# Mutating a minibinder against ATP synthase subunit delta

The target is ATP synthase subunit delta from Francisellaceae.

Target sequence: MASLNVIAKPYAKAAFEFASENKALTAWSSQLKALSQLVESDVFVSVVSNPVISQLDIVKAIAENVDENFANFLTLIAENKRLQIMAVIAQQFEAIADEHKSKKSAEVTLAYKADKELLDSLKSSLEKRFGCSISMKVSVDKDIIGGAIIKVGDTVIDDSVSGRLEKLKSILLS

Starting minibinder sequence: SRKVDEEEFKELYAELKEVKKEIKALFKELKALRKANGGDEDDPDVKKTKKKLRKLAKRQMELFVLLANYFFWQAQ

A model of the two together, with the target as the first chain:
């Protein structure tokens, strides 16, 4: 049987991805905290026990307390009659946020398509160098004559042939 | 949204509990009326009971809006 954690996980992932992409993590964390406390309260239990009141009625009643995007998220959950799991969704949202703080993105540009073994080795090397989990976004650019260009945050590792030639040129002209 | 402090929250929640009890009693009454009259929804007593239920459900939601503000204010 599916647990509440399994049911909540897609909602928590979607909420985190949206909030992260829109630079709204603090606002969504606050709104989820409020919803978590509300749905665990006897106030919520008292209202949802009335068969005349739908979960959509509940979302409408609290809509002025949340931003439009969060209200839309609640509406999707209410349509599936799942408002009662908001506390689990909030808990999983914060767990994803904590894991994300320990992870960095790497943009990897290669001259050629690399096999899985090379990509796994590169990922491991970056993880050792930066001391955290690395999520790689890989692309191929045949205009780099060889090697790789790797960007991790503000750090650029340019081990391309083109980059090596520019570095040598700079040294000889200085 | 209007701030609801802890003392007002307790007063509003006490009213919410009383409204819940009244709604439950009216649903029980409505069920008994329907059984006694064979499901006649035009029965004046059925109509009167349904009108009372609608008024109480409206009040319950008014209380919910205010009580919910407490949780959102606390989270800010």
């Amino acid at each position: 049987m599916a647990s509440l954690n399994v049911i909540a996980k897609p909602y928590a992932k979607a909420a985190f991805e949206f909030a992260s992409e829109n630079k709204a993590l603090t606002a969504w964390s606050s709104q989820l905290k409020a919803l978590s406390q509300l749905v665990e309260s006897d106030v919520f239990v008292s209202v949802v026990s009335n068969p005349v009141i739908s979960q959509l009625d509940i979302v409408k009643a609290i809509a002025e307390n949340v931003d439009e995007n969060f209200a839309n998220f609640l509406t999707l959950i209410a349509e599936n009659k799942r408002l009662q799991i908001m506390a689990v969704i909030a808990q999983q949202f914060e767990a994803i946020a904590d894991e994300h703080k320990s992870k960095k993105s790497a943009e990897v540009t290669l001259a050629y398509k690399a096999d899985k073994e090379l990509l796994d080795s590169l990922k491991s090397s970056l993880e050792k160098r930066f001391g955290c989990s690395i999520s790689m976004k890989v692309s191929v650019d045949k205009d780099i004559i060889g090697g790789a260009i790797i960007k991790v945050g503000d750090t650029v590792i340019d081990d391309s042939v083109s980059g090596r030639l520019e570095k040598l040129k700079s040294i000889l002209l200085s | 949204s209007r701030k609801v402090d802890e003392e007002e929250f307790k007063e509003l929640y006490a009213e919410l509990k009383e409204v819940k009890k009244e709604i439950k009693a009216l649903f029980k009454e409505l069920k008994a009326l329907r059984k006694a009259n064979g499901g006649d929804e035009d029965d004046p007593d059925v109509k009167k009971t349904k009108k009372k239920l609608r008024k109480l459900a409206k009040r319950q939601m008014e209380l919910f809006v205010l009580l919910a503000n407490y949780f959102f204010w606390q989270a800010q």

All structures and binding outcomes here come from computation, and none has been measured.

## The polar edge around target D42, S46 and N50

The first design carries Y13H and K20H in the binder's first helix, where Y13 lies against target D42 and V43, and K20 against target S46. The pair is predicted to boost binding, so this design becomes the reference, the best so far and the base for further mutations. H13 hydrogen-bonds to D42, while H20 keeps the contact with S46. Giving the acidic D42 a polar partner may be what helps, although neither mutation is tested alone.

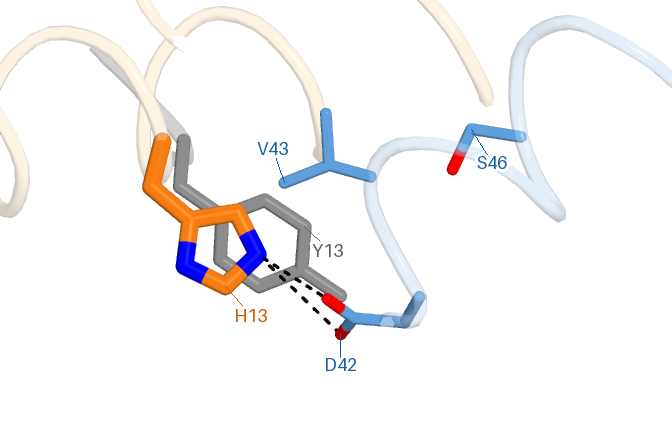
Binder mutation Y13H beside target D42, V43 and S46, with the old side chain in gray, the new one in orange and target residues in blue. Each close-up shows one of several predicted models, with close polar atoms joined by dashes; the text counts only contacts that most of the models share.

Next come A57N and V65K in the second helix. Binder A57 only grazes target N50, V52 and I53, and V65 rests on target A61. The result is a predicted gain, and both mutations join the reference. N57 hydrogen-bonds to N50, whereas K65 hardly reaches target A61 and E64. The pairing of two amides, each able to donate and accept hydrogen bonds, looks the likelier source of the gain.

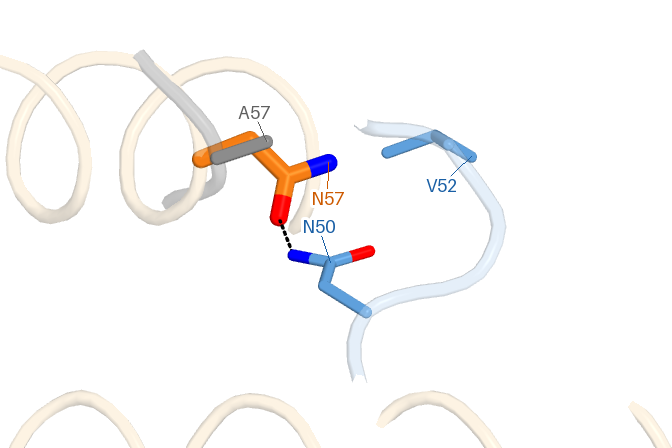
Binder mutation A57N near target N50 and V52.

F9Y and Q60H follow. Binder F9 now just brushes target V43, while Q60 lies on target V47 and hydrogen-bonds to N50 and the backbone of S46. Predicted binding is essentially unchanged, and the reference stays. Y9 remains peripheral, and H60 bonds to S46 and N50 while touching V47 and I53. Histidine seems able to take over glutamine's polar role without improving on it.

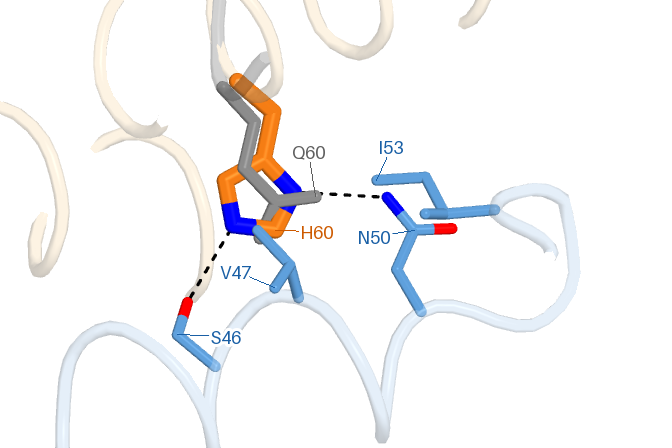
Binder mutation Q60H among target S46, V47, N50 and I53.

## Around target V52 and I53

Another design combines F9M, at that same marginal contact with V43, with M61N, which replaces a methionine packed against target I53. These mutations are predicted to diminish binding and are dropped. M9 finds no lasting partner, and N61 leaves I53 and only skims target A61. A short, polar side chain probably cannot cover the isoleucine as methionine does.

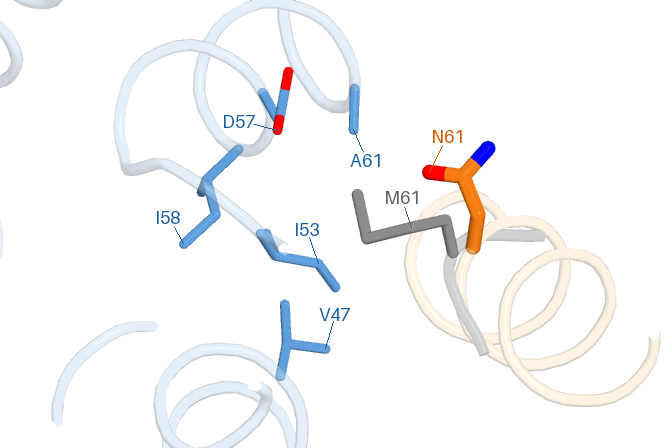
Binder mutation M61N with target V47, I53, D57, I58 and A61.

N57W replaces the binder's hydrogen-bond partner for target N50, and Q76N shortens the last residue, which scarcely meets target S30. A large predicted loss rules the pair out. W57 lies against N50 and V52 without the hydrogen bond, while N76 gains one to S30. Contact from a bulky ring appears to be a poor substitute for the amide pairing, though Q76N may share the blame.

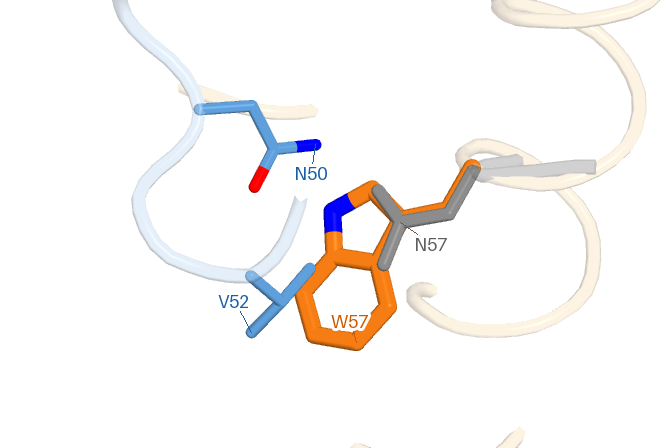
Binder mutation N57W beside target N50 and V52.

## The surface from target A34 to V66

In the next design, H20N changes the residue lying on target S46, and F71Y adds a hydroxyl to the ring that covers target Q37, L38 and S41. Predicted binding holds level, so neither is kept. N20 hydrogen-bonds to S46, and Y71 covers the same residues as phenylalanine. Evidently a new hydrogen bond need not bring a gain, perhaps because an exposed serine is already well served by water.

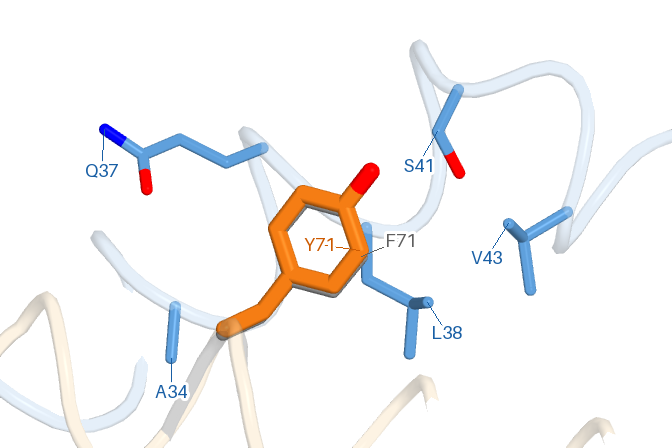
Binder mutation F71Y with target A34, Q37, L38, S41 and V43.

F72S comes paired with Q76Y. Binder F72 nestles among target A34, L35, I62, N65 and V66, whereas Q76 has only its faint contact with S30. The design shows a predicted loss and is set aside. S72 barely reaches S30 and A34, and Y76 makes no stable contact. Binder W73 picks up A34 and L35, but apparently cannot make up for the ring missing from this mostly nonpolar pocket.

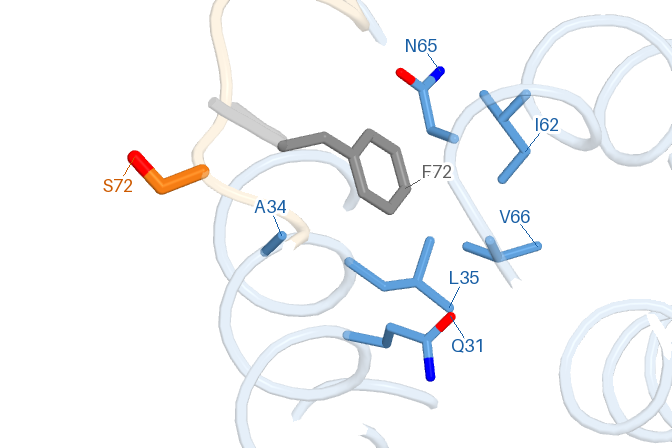
Binder mutation F72S with target Q31, A34, L35, I62, N65 and V66.

K65R, at a lysine that only brushes target A61 and E64, is tried with F71Y, again at the ring over Q37, L38 and S41. There is no appreciable predicted change, and the reference stands. R65 lies against A61 and E64 and forms a salt bridge with the latter, while Y71 keeps Q37 and L38 but lets go of S41. A surface salt bridge may earn little more than it costs to pull water off the charges.

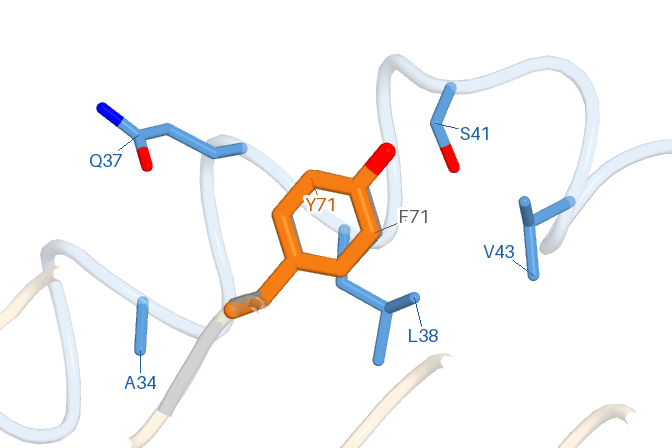
Binder mutation F71Y near target A34, Q37, L38, S41 and V43.

## Polar contacts at target N65 and N50

The binder's S1 touches target E64 and hydrogen-bonds to target N65, and its N57 bonds to target N50. Changing them together, as S1R and N57M, is predicted to diminish binding, so both are discarded. R1 preserves the serine's contacts, but M57 trades the N50 bond for contact with V52, and binder Q60 slips off V47. As with tryptophan, losing the polar partner for N50 is the more plausible cause.

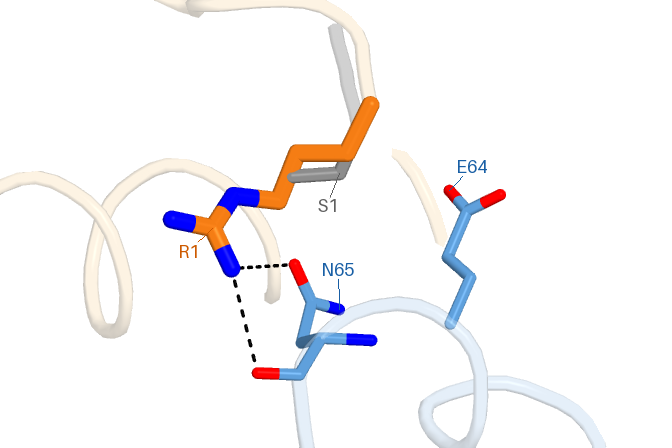
Binder mutation S1R beside target E64 and N65.

## The hydrophobic center and its borders

F64M and F72Y alter two central rings. Binder F64 sits among target L38, V43, V47, I58, A61 and I62, and F72 fills the pocket between A34 and V66. The predicted loss is large, and the reference is retained. M64 holds on to V47, I58 and I62 only, and Y72 touches just target N65. Methionine probably underfills its site, while tyrosine's hydroxyl may be hard to bury, but their shares of the loss cannot be separated.

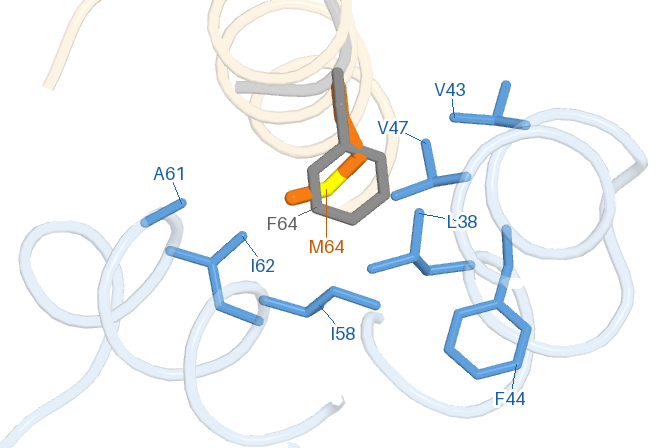
Binder mutation F64M among target L38, V43, F44, V47, I58, A61 and I62.

Two alanines change next, through A68H and A75S. Binder A68 rests on target L38, and A75 lies against K33 and A34 with its backbone hydrogen-bonded to S30. This brings a predicted loss, and the alanines stay. H68 touches L38 and I62 and bonds to target N65 and the backbone of A61, while S75 has no persistent contact. The lost hold at 75 could be responsible, as could crowding from the larger residue at 68.

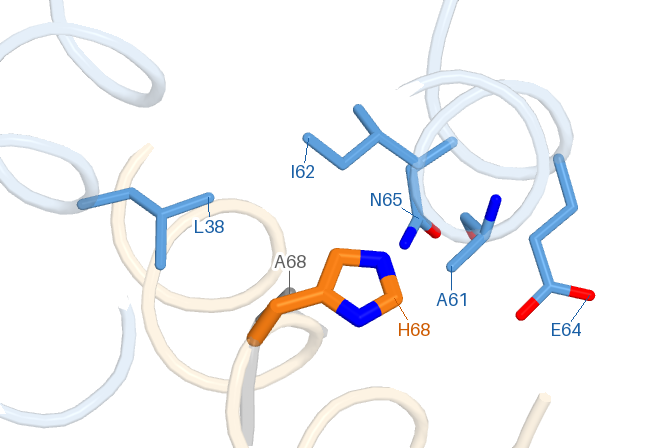
Binder mutation A68H with target L38, A61, I62, E64 and N65.

Q60Y replaces the glutamine that engages target S46, V47 and N50, and F71L removes the ring over target Q37, L38 and S41. Together they are predicted to diminish binding sharply and are not adopted. Y60 bonds to S46 and the V47 backbone and touches I53, but no longer bonds to N50. L71 shifts to L38 and V43, and the hydrogen bonds from binder H13 to D42 and S1 to target N65 vanish. Since histidine at 60 and tyrosine at 71 were tolerated, the cost may lie in losing the N50 bond, the aromatic cover, or both.

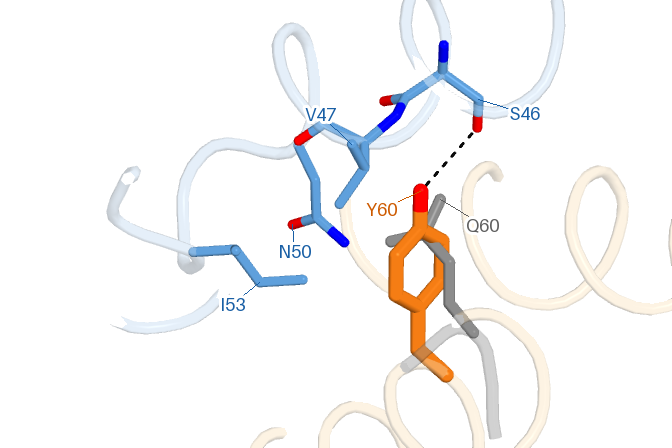
Binder mutation Q60Y among target S46, V47, N50 and I53.

Near the binder's ends, S1A changes the serine that meets target E64 and N65, and A75F enlarges the alanine beside target S30, K33 and A34. Predicted binding stays about where it was, as does the reference. A1 loses the N65 bond, while F75 keeps the backbone bond and spreads onto S30 and Q37. Either these outer contacts matter little or the two effects cancel.

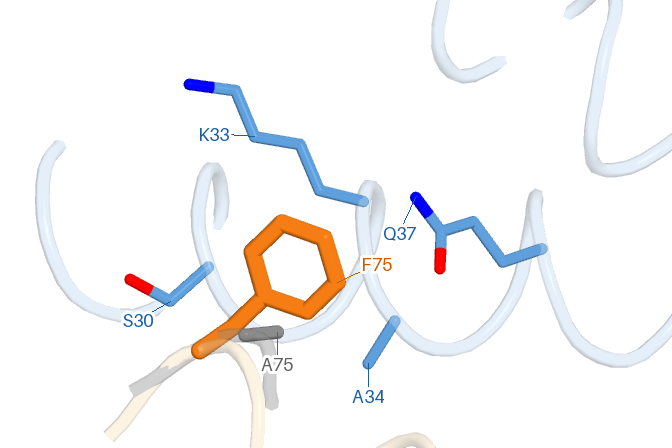
Binder mutation A75F with target S30, K33, A34 and Q37.

F64L and F72Q return to the rings that fill the target's L38–I62 and A34–V66 pockets. The outcome is a steep predicted loss, so both phenylalanines remain. L64 gives up V43 and A61, and Q72 touches only target N65, bonding to its backbone. Binder K65 gains a salt bridge to E64, but new polar contacts seem unable to repay the lost nonpolar packing.

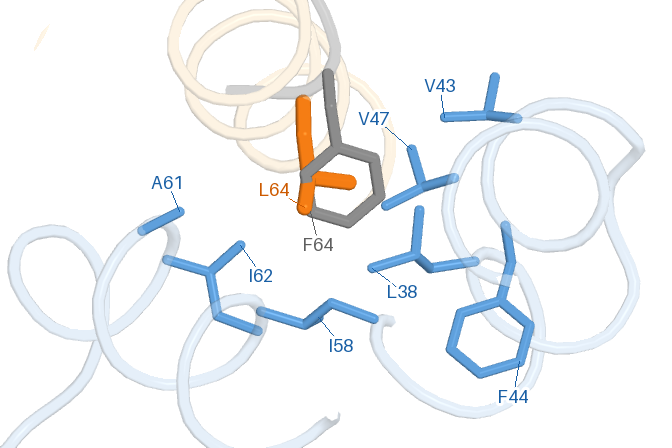
Binder mutation F64L among target L38, V43, F44, V47, I58, A61 and I62.

K65V restores the starting residue in place of a lysine that hardly meets target A61 and E64, and F71Y again modifies the ring on Q37, L38 and S41. The prediction shows no meaningful difference, leaving the reference in place. V65 settles on A61, and Y71 keeps the ring's contacts. Because F71Y has appeared only in neutral designs, this suggests that the earlier gain came mainly from A57N rather than V65K.

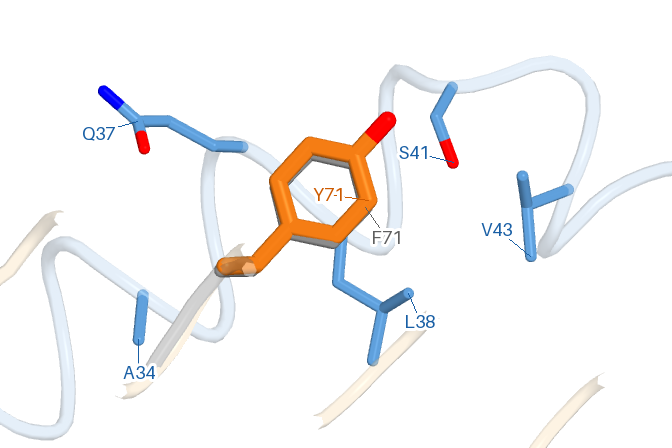
Binder mutation F71Y beside target A34, Q37, L38, S41 and V43.

F27N replaces a first-helix ring lying on target P51 and V52, and A68Y enlarges the alanine on target L38. The pair is predicted to diminish binding and is not carried forward. N27 only grazes P51. Y68 extends over A34, L35, L38 and I62, while binder F72 loses A34 and L35. The tyrosine appears to compete with F72 for space, and uncovering the P51 loop may add to the loss.

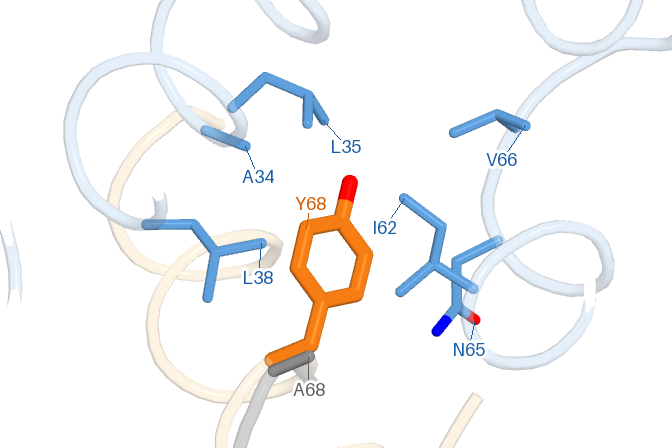
Binder mutation A68Y with target A34, L35, L38, I62, N65 and V66.

## What the target wants from a binder

The best design overall carries Y13H, K20H, A57N and V65K. It shows a large predicted gain over the start, and its interface is modelled with confidence.

Final sequence: SRKVDEEEFKELHAELKEVHKEIKALFKELKALRKANGGDEDDPDVKKTKKKLRKLNKRQMELFKLLANYFFWQAQ

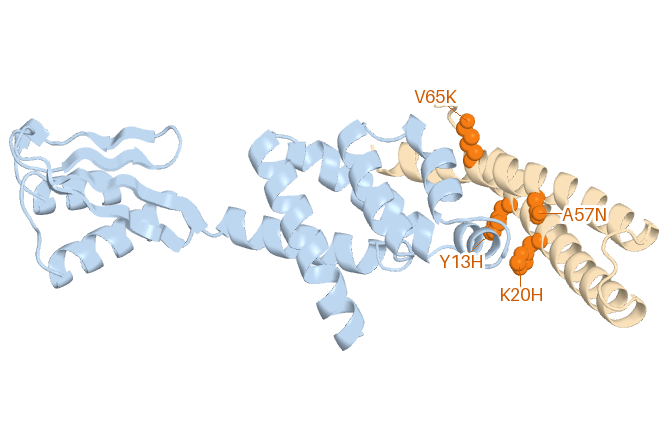
The final complex, with the target in pale blue, the binder in pale orange and side chains that differ from the start as orange spheres.

Although mutations were always tested in pairs, the predictions consistently favor a hydrophobic center built on binder F64 and F72, with a small alanine between them at 68. They also favor an aromatic ring at 71, either phenylalanine or tyrosine, and nonpolar cover from M61 on target I53 and probably from F27 on target P51 and V52.

Along the polar edge, they favor histidine at binder position 13 for target D42, and asparagine at 57 with glutamine or histidine at 60 for target N50. Position 20 accepts histidine or asparagine, and position 65 accepts lysine, arginine or valine.

The changes to avoid, by these predictions, are shrinking the central phenylalanines or making them polar, crowding position 68, and giving up a hydrogen bond to N50 in exchange for bulk.